Nanobody design against a PqqD family protein

The target is a PqqD family protein from Candidatus Schekmanbacteria, possibly a single domain of it: MEKTEEKKERFVFKDLGDELLIYDSQSDNAHFLNGTAKLVFELIQKNCSFDEIEEEIRKKFKVSDDKNVASEIKKTCEDLKTKGLL

The starting binder is a nanobody, numbered sequentially like the target and not by an antibody scheme: DVQLVESGGGLVQAGGSLRLSCAASGFTFDDYAMYWGRQAPGKGREWVSGISASGSYAAYASSVKGRFTISRDNAKNTLYLQMNNLKPEDTALYYCVKPANGFSPPGQWDPDYDYWGQGTQVTVSS

Folding the sequences together gives this model.
Amino acid sequence: MEKTEEKKERFVFKDLGDELLIYDSQSDNAHFLNGTAKLVFELIQKNCSFDEIEEEIRKKFKVSDDKNVASEIKKTCEDLKTKGLL
Amino acid sequence: DVQLVESGGGLVQAGGSLRLSCAASGFTFDDYAMYWGRQAPGKGREWVSGISASGSYAAYASSVKGRFTISRDNAKNTLYLQMNNLKPEDTALYYCVKPANGFSPPGQWDPDYDYWGQGTQVTVSS
């Protein structure tokens, strides 16, 4: 009978504005990326360098020059990779 | 220090209800999505439900959808899980989870791994 199951994408994305929801249909699990992680994810998809990502984070979140965000960006990327999202 | 303290577990008969609470401190609670996870006897940890930072959107594992409701009160730094129509297979240690995804505010101390609380035991008798 006709019912051809469509192949489902493993990841389903829902833009929540300041956050990004990523549903993983294989694990029946969801990832909510907050504003900083969402921006990191989007910029990596555009092949931005870590320096470019830091610049955009500082601009969007108005991070003062004396604050260090480089390690936070790196850890966010490592976490996204561990989750299979990168 | 991130602190996540769960409460509200107990012994309940199948079909019954429980409401779990999680008191959160040591981070900017309303900047983070929050999760409930659980670990059943002899099994690994599994994600149960998540809620956006504002509380405007919630997602559920398929096994609990329609029975559980996640919510949060950002003024009280508290996360909730209303569990209805409980089944023996819901028996588990339930954890409040702060995911590591995203650093907020940027440039402040930001833990680089998921934080899991101590857990609260839910036991559902048949």

Every structure and binding outcome here is a computed prediction, and nothing has been measured.

F103Y, in CDR3, comes out behind the starting design in the prediction. The phenylalanine lies against target T36, I57, E72 and I73, with a backbone hydrogen bond to T36. Tyrosine gives these up for a backbone bond to target N34, suggesting that its hydroxyl fits poorly in this partly hydrophobic site. The starting design remains the current lead.

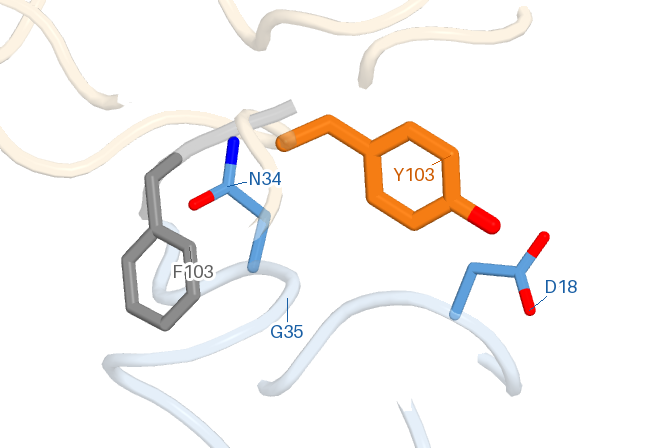
F103Y near target D18, N34 and G35, with the old binder laid onto the new pose; old side chains are gray, new ones orange and target residues blue. Here and below, any dashes link polar atoms that lie close in one sampled model; only those that persist from model to model count as bonds in the text.

A33G/Y35I/G102V/G107F, spanning CDR1 and CDR3, is predicted to be very harmful and yields no reliable complex. In the lead, binder A33 and Y35 both rest on target F32, and Y35 hydrogen bonds to its backbone. Isoleucine cannot make that side-chain bond, but the bulk replacing the two glycines could also be responsible.

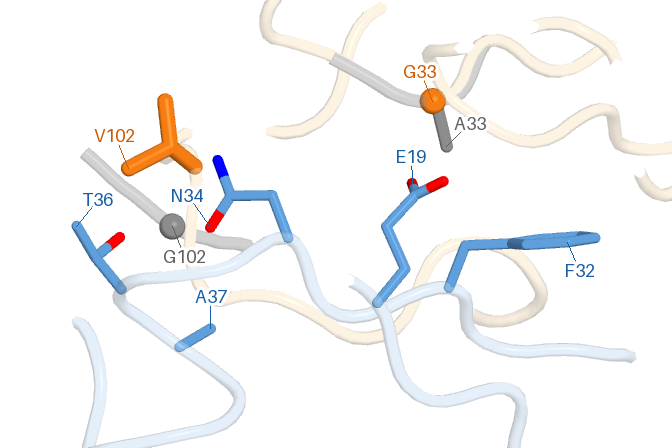
G102V and A33G laid onto the earlier pose, near target E19, F32, N34, T36 and A37.

D31E/Y35R/S52G/D112N, touching every CDR, falls far behind in the prediction, with no dependable placement. It alters binder Y35 and S52, both against target F32, and removes the charge that pairs binder D112 with target K75. No single substitution can be blamed.

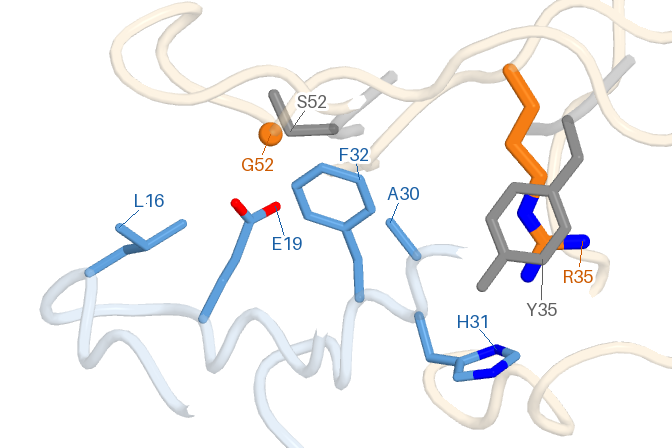
S52G and Y35R near target L16, E19, A30, H31 and F32.

S52T, in CDR2, is predicted to be severely harmful by itself. Serine sits against target F32, and with threonine the complex can no longer be modelled convincingly. Only a methyl group is added, so the site may have little room for branching close to the backbone.

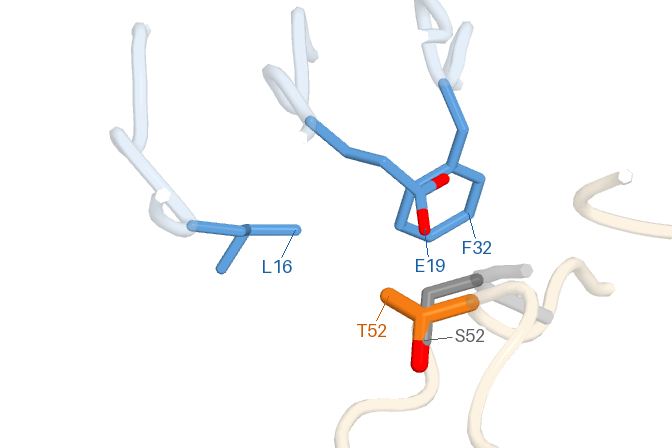
S52T beside target L16, E19 and F32.

With S52Y, the prediction again puts the variant far behind, and its pose is uncertain. An aromatic ring might seem a natural partner for target F32, but it probably cannot fit where the serine does.

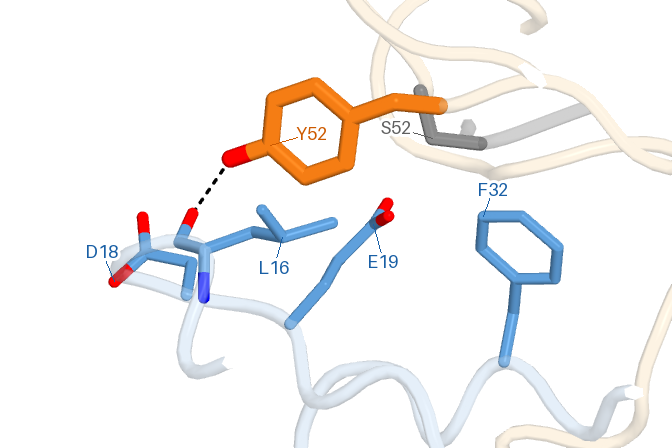
S52Y beside target L16, D18, E19 and F32.

G102M, in CDR3, is predicted to do substantial harm. The glycine only grazes target N34, T36, A37 and T76, and methionine gains no firm contact, while binder F103 loses its backbone bond to target T36. Glycine may be what allows the loop to lie close to the helix.

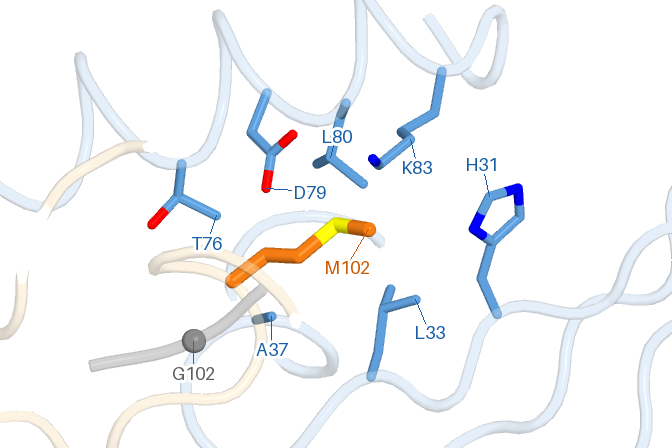
G102M among target H31, L33, A37, T76, D79, L80 and K83.

I51W/Y57W/S104N/P106W, in CDR2 and CDR3, comes out far behind in the prediction, without a trustworthy pose. In the lead, binder Y57 covers target K14, L16, L21 and F32, and binder P106 meets target F61. The tryptophans may overcrowd the interface, though their effects are not separated.

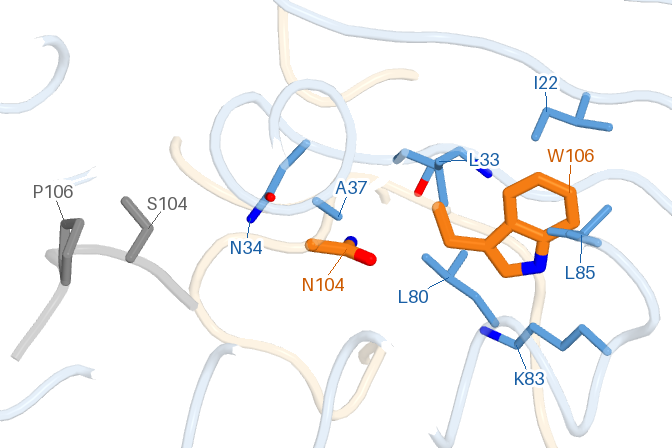
P106W and S104N laid onto the earlier pose, with target residues including F32, L33, N34, A37 and L80.

The prediction for Y35R/S52A/Y57I is also very harmful, and binding geometry is unresolved. These CDR1 and CDR2 positions all touch target F32 in the lead. Removing both aromatic rings and bringing a charge to that hydrophobic side chain plausibly dismantles the patch.

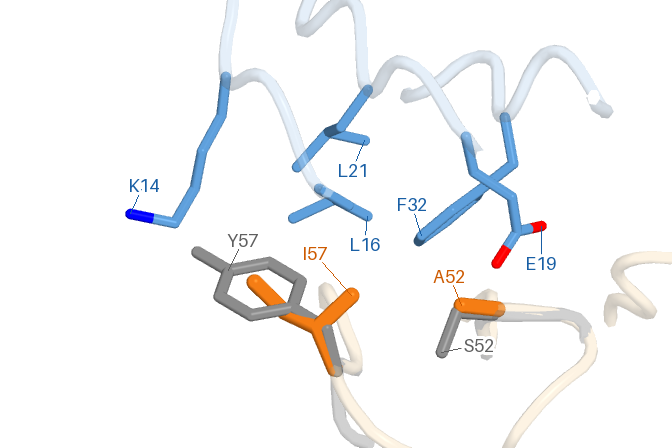
Y57I and S52A laid onto the earlier pose, near target K14, L16, E19, L21 and F32.

P99R/N101Y/F103L/P105L, all in CDR3, comes out ahead in the prediction and becomes the current lead. Where binder N101 reached only target L33, Y101 also lies against H31, L80 and K83 and hydrogen bonds to H31. Binder L103 keeps the phenylalanine's contacts and adds target V69, while L105 reaches target F61, V63 and K67, where proline had no steady partner. Broader nonpolar coverage probably outweighs placing binder R99 near the like-charged target K83, but the credit belongs to the set.

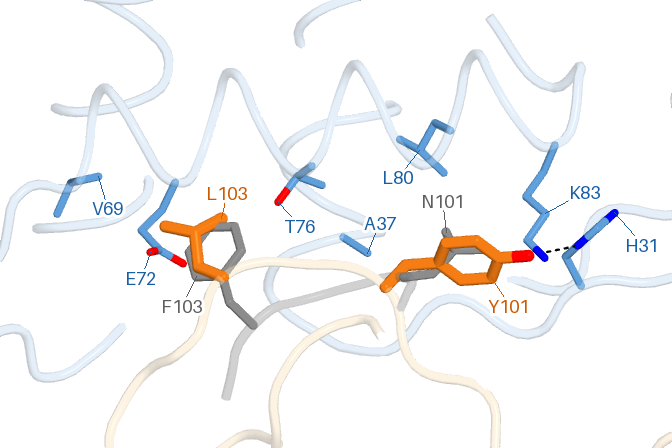
F103L and N101Y with target H31, A37, V69, E72, T76, L80 and K83.

D112Y, in CDR3, is predicted to be harmless but no improvement, so the lead stands. The aspartate touches target K75 but lies near the like-charged D79, whereas tyrosine merely brushes D79. The lost contact and the relieved repulsion may cancel.

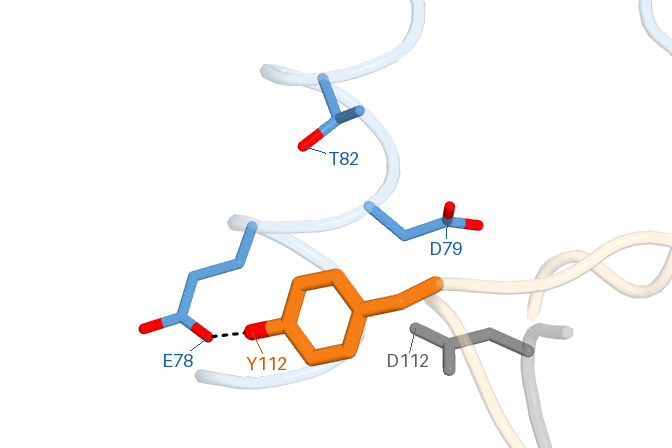
D112Y near target E78, D79 and T82, with the old binder laid onto the new pose.

R99Y/Y101L/S104A/D114P, within CDR3, lands far behind the lead in the prediction. Binder Y99 replaces a repulsion with a hydrogen bond to target K83, but proline removes binder D114's salt bridge to that lysine. Binder L101 gives up target H31, L80 and K83 while gaining D79 and a backbone bond to N34, and position 104 loses its backbone bond to target K67. Together the losses appear to dominate.

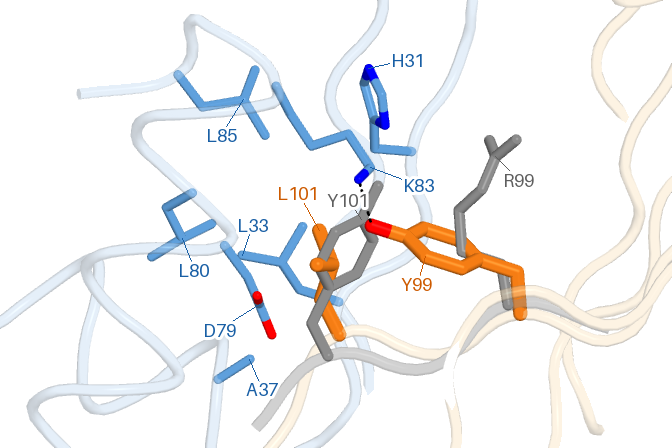
Y101L and R99Y with target H31, L33, A37, D79, L80, K83 and L85.

S104I/W109D/D112Y, also in CDR3, is predicted to be helpful and is carried forward as the current lead. Binder position 104 trades backbone bonds with target K67 and E72 for one with T36, and its isoleucine takes over the contact with target N34 from binder W109. Binder D109 has no steady partner, and Y112 hydrogen bonds to the backbone of target K75 and T76. The loop seems to resettle, since binder R99 now bonds to target N29 and A30, and binder Y101 to the target's T76.

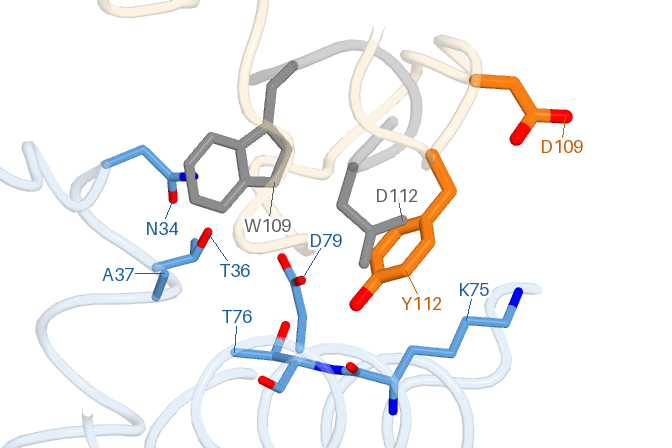
D112Y and W109D with target N34, T36, A37, K75, T76 and D79.

L105F is predicted to be harmful and is dropped. The ring keeps leucine's contact with target V63 and adds T36, but binder Y101 and G102 lose their backbone bonds to target T76 and N34, and binder I104 leaves N34. The larger side chain probably displaces the rest of CDR3.

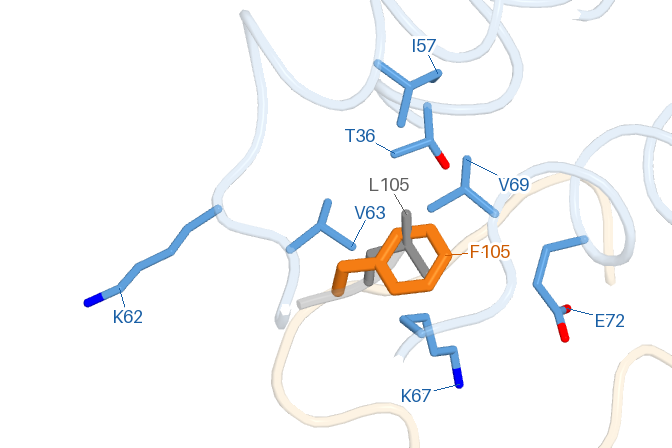
L105F among target T36, I57, K62, V63, K67, V69 and E72.

I51F/S52Y/P106E, in CDR2 and CDR3, trails far behind in the prediction and has no credible docking. Binder I51 and P106 only skim target F32 and K62 in the lead. S52Y, already damaging alone in the starting design, may be explanation enough.

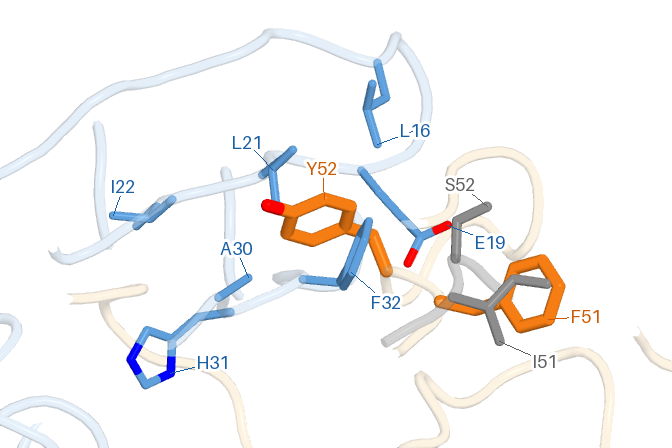
S52Y and I51F laid onto the earlier pose, with target residues including L16, E19, L21 and F32.

G50D, in CDR2, is predicted to be highly harmful, leaving the binder without a settled position. The glycine has only a glancing contact with target F32, so its value may be the space it leaves. Aspartate would put both bulk and charge beside that ring.

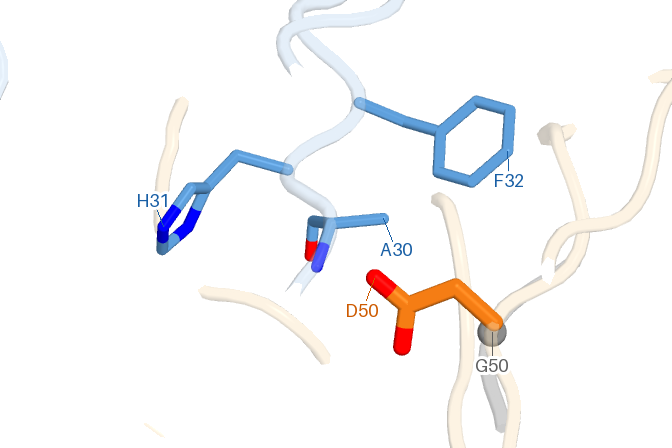
G50D beside target A30, H31 and F32.

Y112D, restoring the original CDR3 residue, comes out ahead in the prediction and becomes the current lead. Tyrosine's bonds to the backbone of target K75 and T76 give way to a salt bridge and a backbone bond with K75, although target D79 remains close. The resettled loop may favor this charge pairing. The reversal also places the earlier gain with S104I/W109D as a pair.

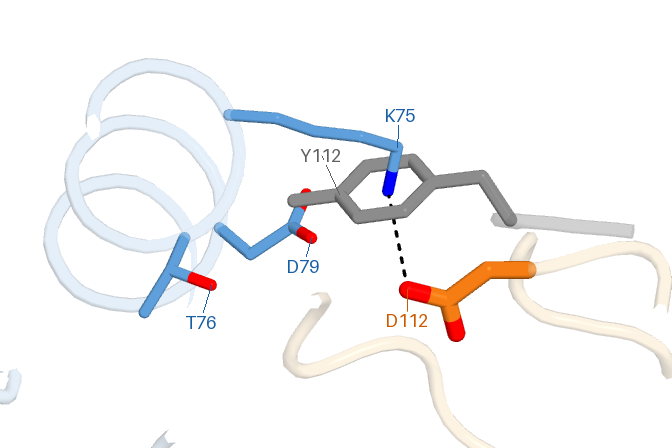
Y112D with target K75, T76 and D79.

A100H/L103V/D112E/D114E, all in CDR3, is predicted to be strongly harmful. Neither glutamate keeps its aspartate's salt bridge, to target K75 or K83, and binder H100 loses alanine's backbone bond to K83. The shorter binder V103 gains target T76 but no longer reaches V40 or I57, and binder R99 loses its hydrogen bonds. Preserving charge or hydrophobicity seems insufficient when side-chain length changes.

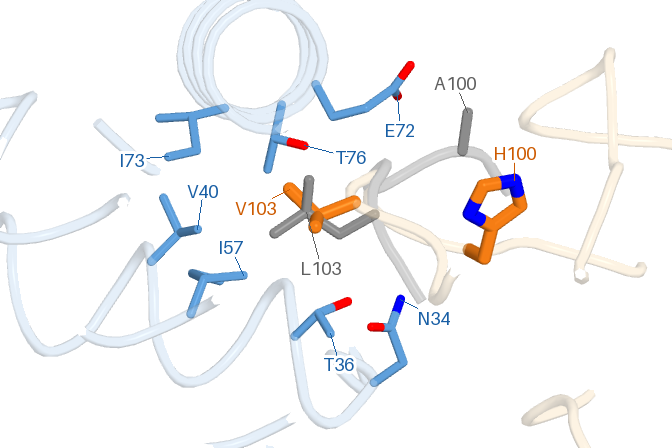
L103V and A100H with target N34, T36, V40, I57, E72, I73 and T76.

I51L/S52N/A100V/L105Y, in CDR2 and CDR3, comes out behind in the prediction. Binder N52 keeps its contact with target F32 and hydrogen bonds to E19, so this position can accept some change, although binder A53 loses its own bond to E19. Binder L51 stays peripheral, V100 loses the backbone bond to target K83, and Y105 loses leucine's hold on target V63. These losses probably outweigh the gains.

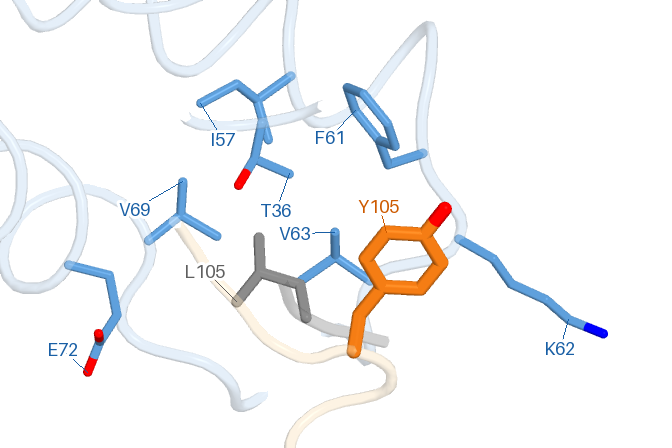
L105Y among target T36, I57, F61, K62, V63, V69 and E72.

The best design carries P99R/N101Y/F103L/S104I/P105L/W109D and comes out far ahead of the start in the prediction, with a confidently modelled interface: DVQLVESGGGLVQAGGSLRLSCAASGFTFDDYAMYWGRQAPGKGREWVSGISASGSYAAYASSVKGRFTISRDNAKNTLYLQMNNLKPEDTALYYCVKRAYGLILPGQDDPDYDYWGQGTQVTVSS

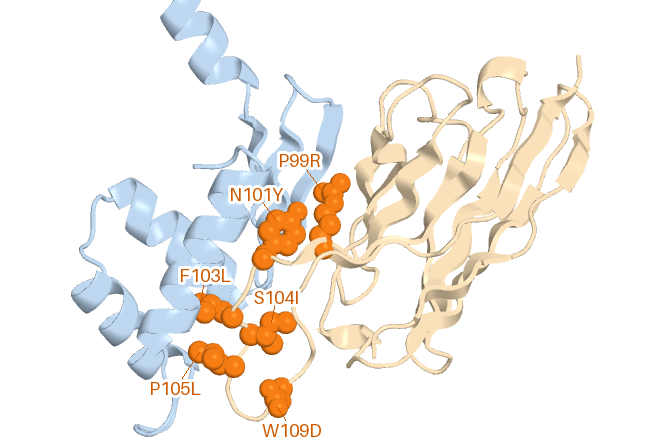
The whole final complex, with the target pale blue, the binder pale orange and side chains that differ from the start as orange spheres.

The predictions favor keeping the original surface around target F32. Binder A33, S52 and A59 supply small side chains there, Y35 hydrogen bonds to the target backbone, and Y57 extends over target K14, L16 and L21. Framework W47 covers target D28 to A30, and G50 appears to leave necessary room. Avoid aspartate at binder position 50 and threonine or tyrosine at 52.

The predicted gains come from CDR3, in groups of substitutions. The favored loop has arginine at 99 bonding to target N29 and A30, alanine at 100, tyrosine at 101 spanning target H31, L33 and K83, and glycine at 102. Aliphatic side chains follow: L103 against target T36, V40, I57 and E72, I104 against target N34, paired with the W109D substitution, and L105 against target V63. Aspartates at binder 112 and 114 meet target K75 and K83. The predictions argue against methionine at 102, tyrosine at 103 and aromatic rings at 105, and more tentatively against lengthening the aspartates at 112 and 114.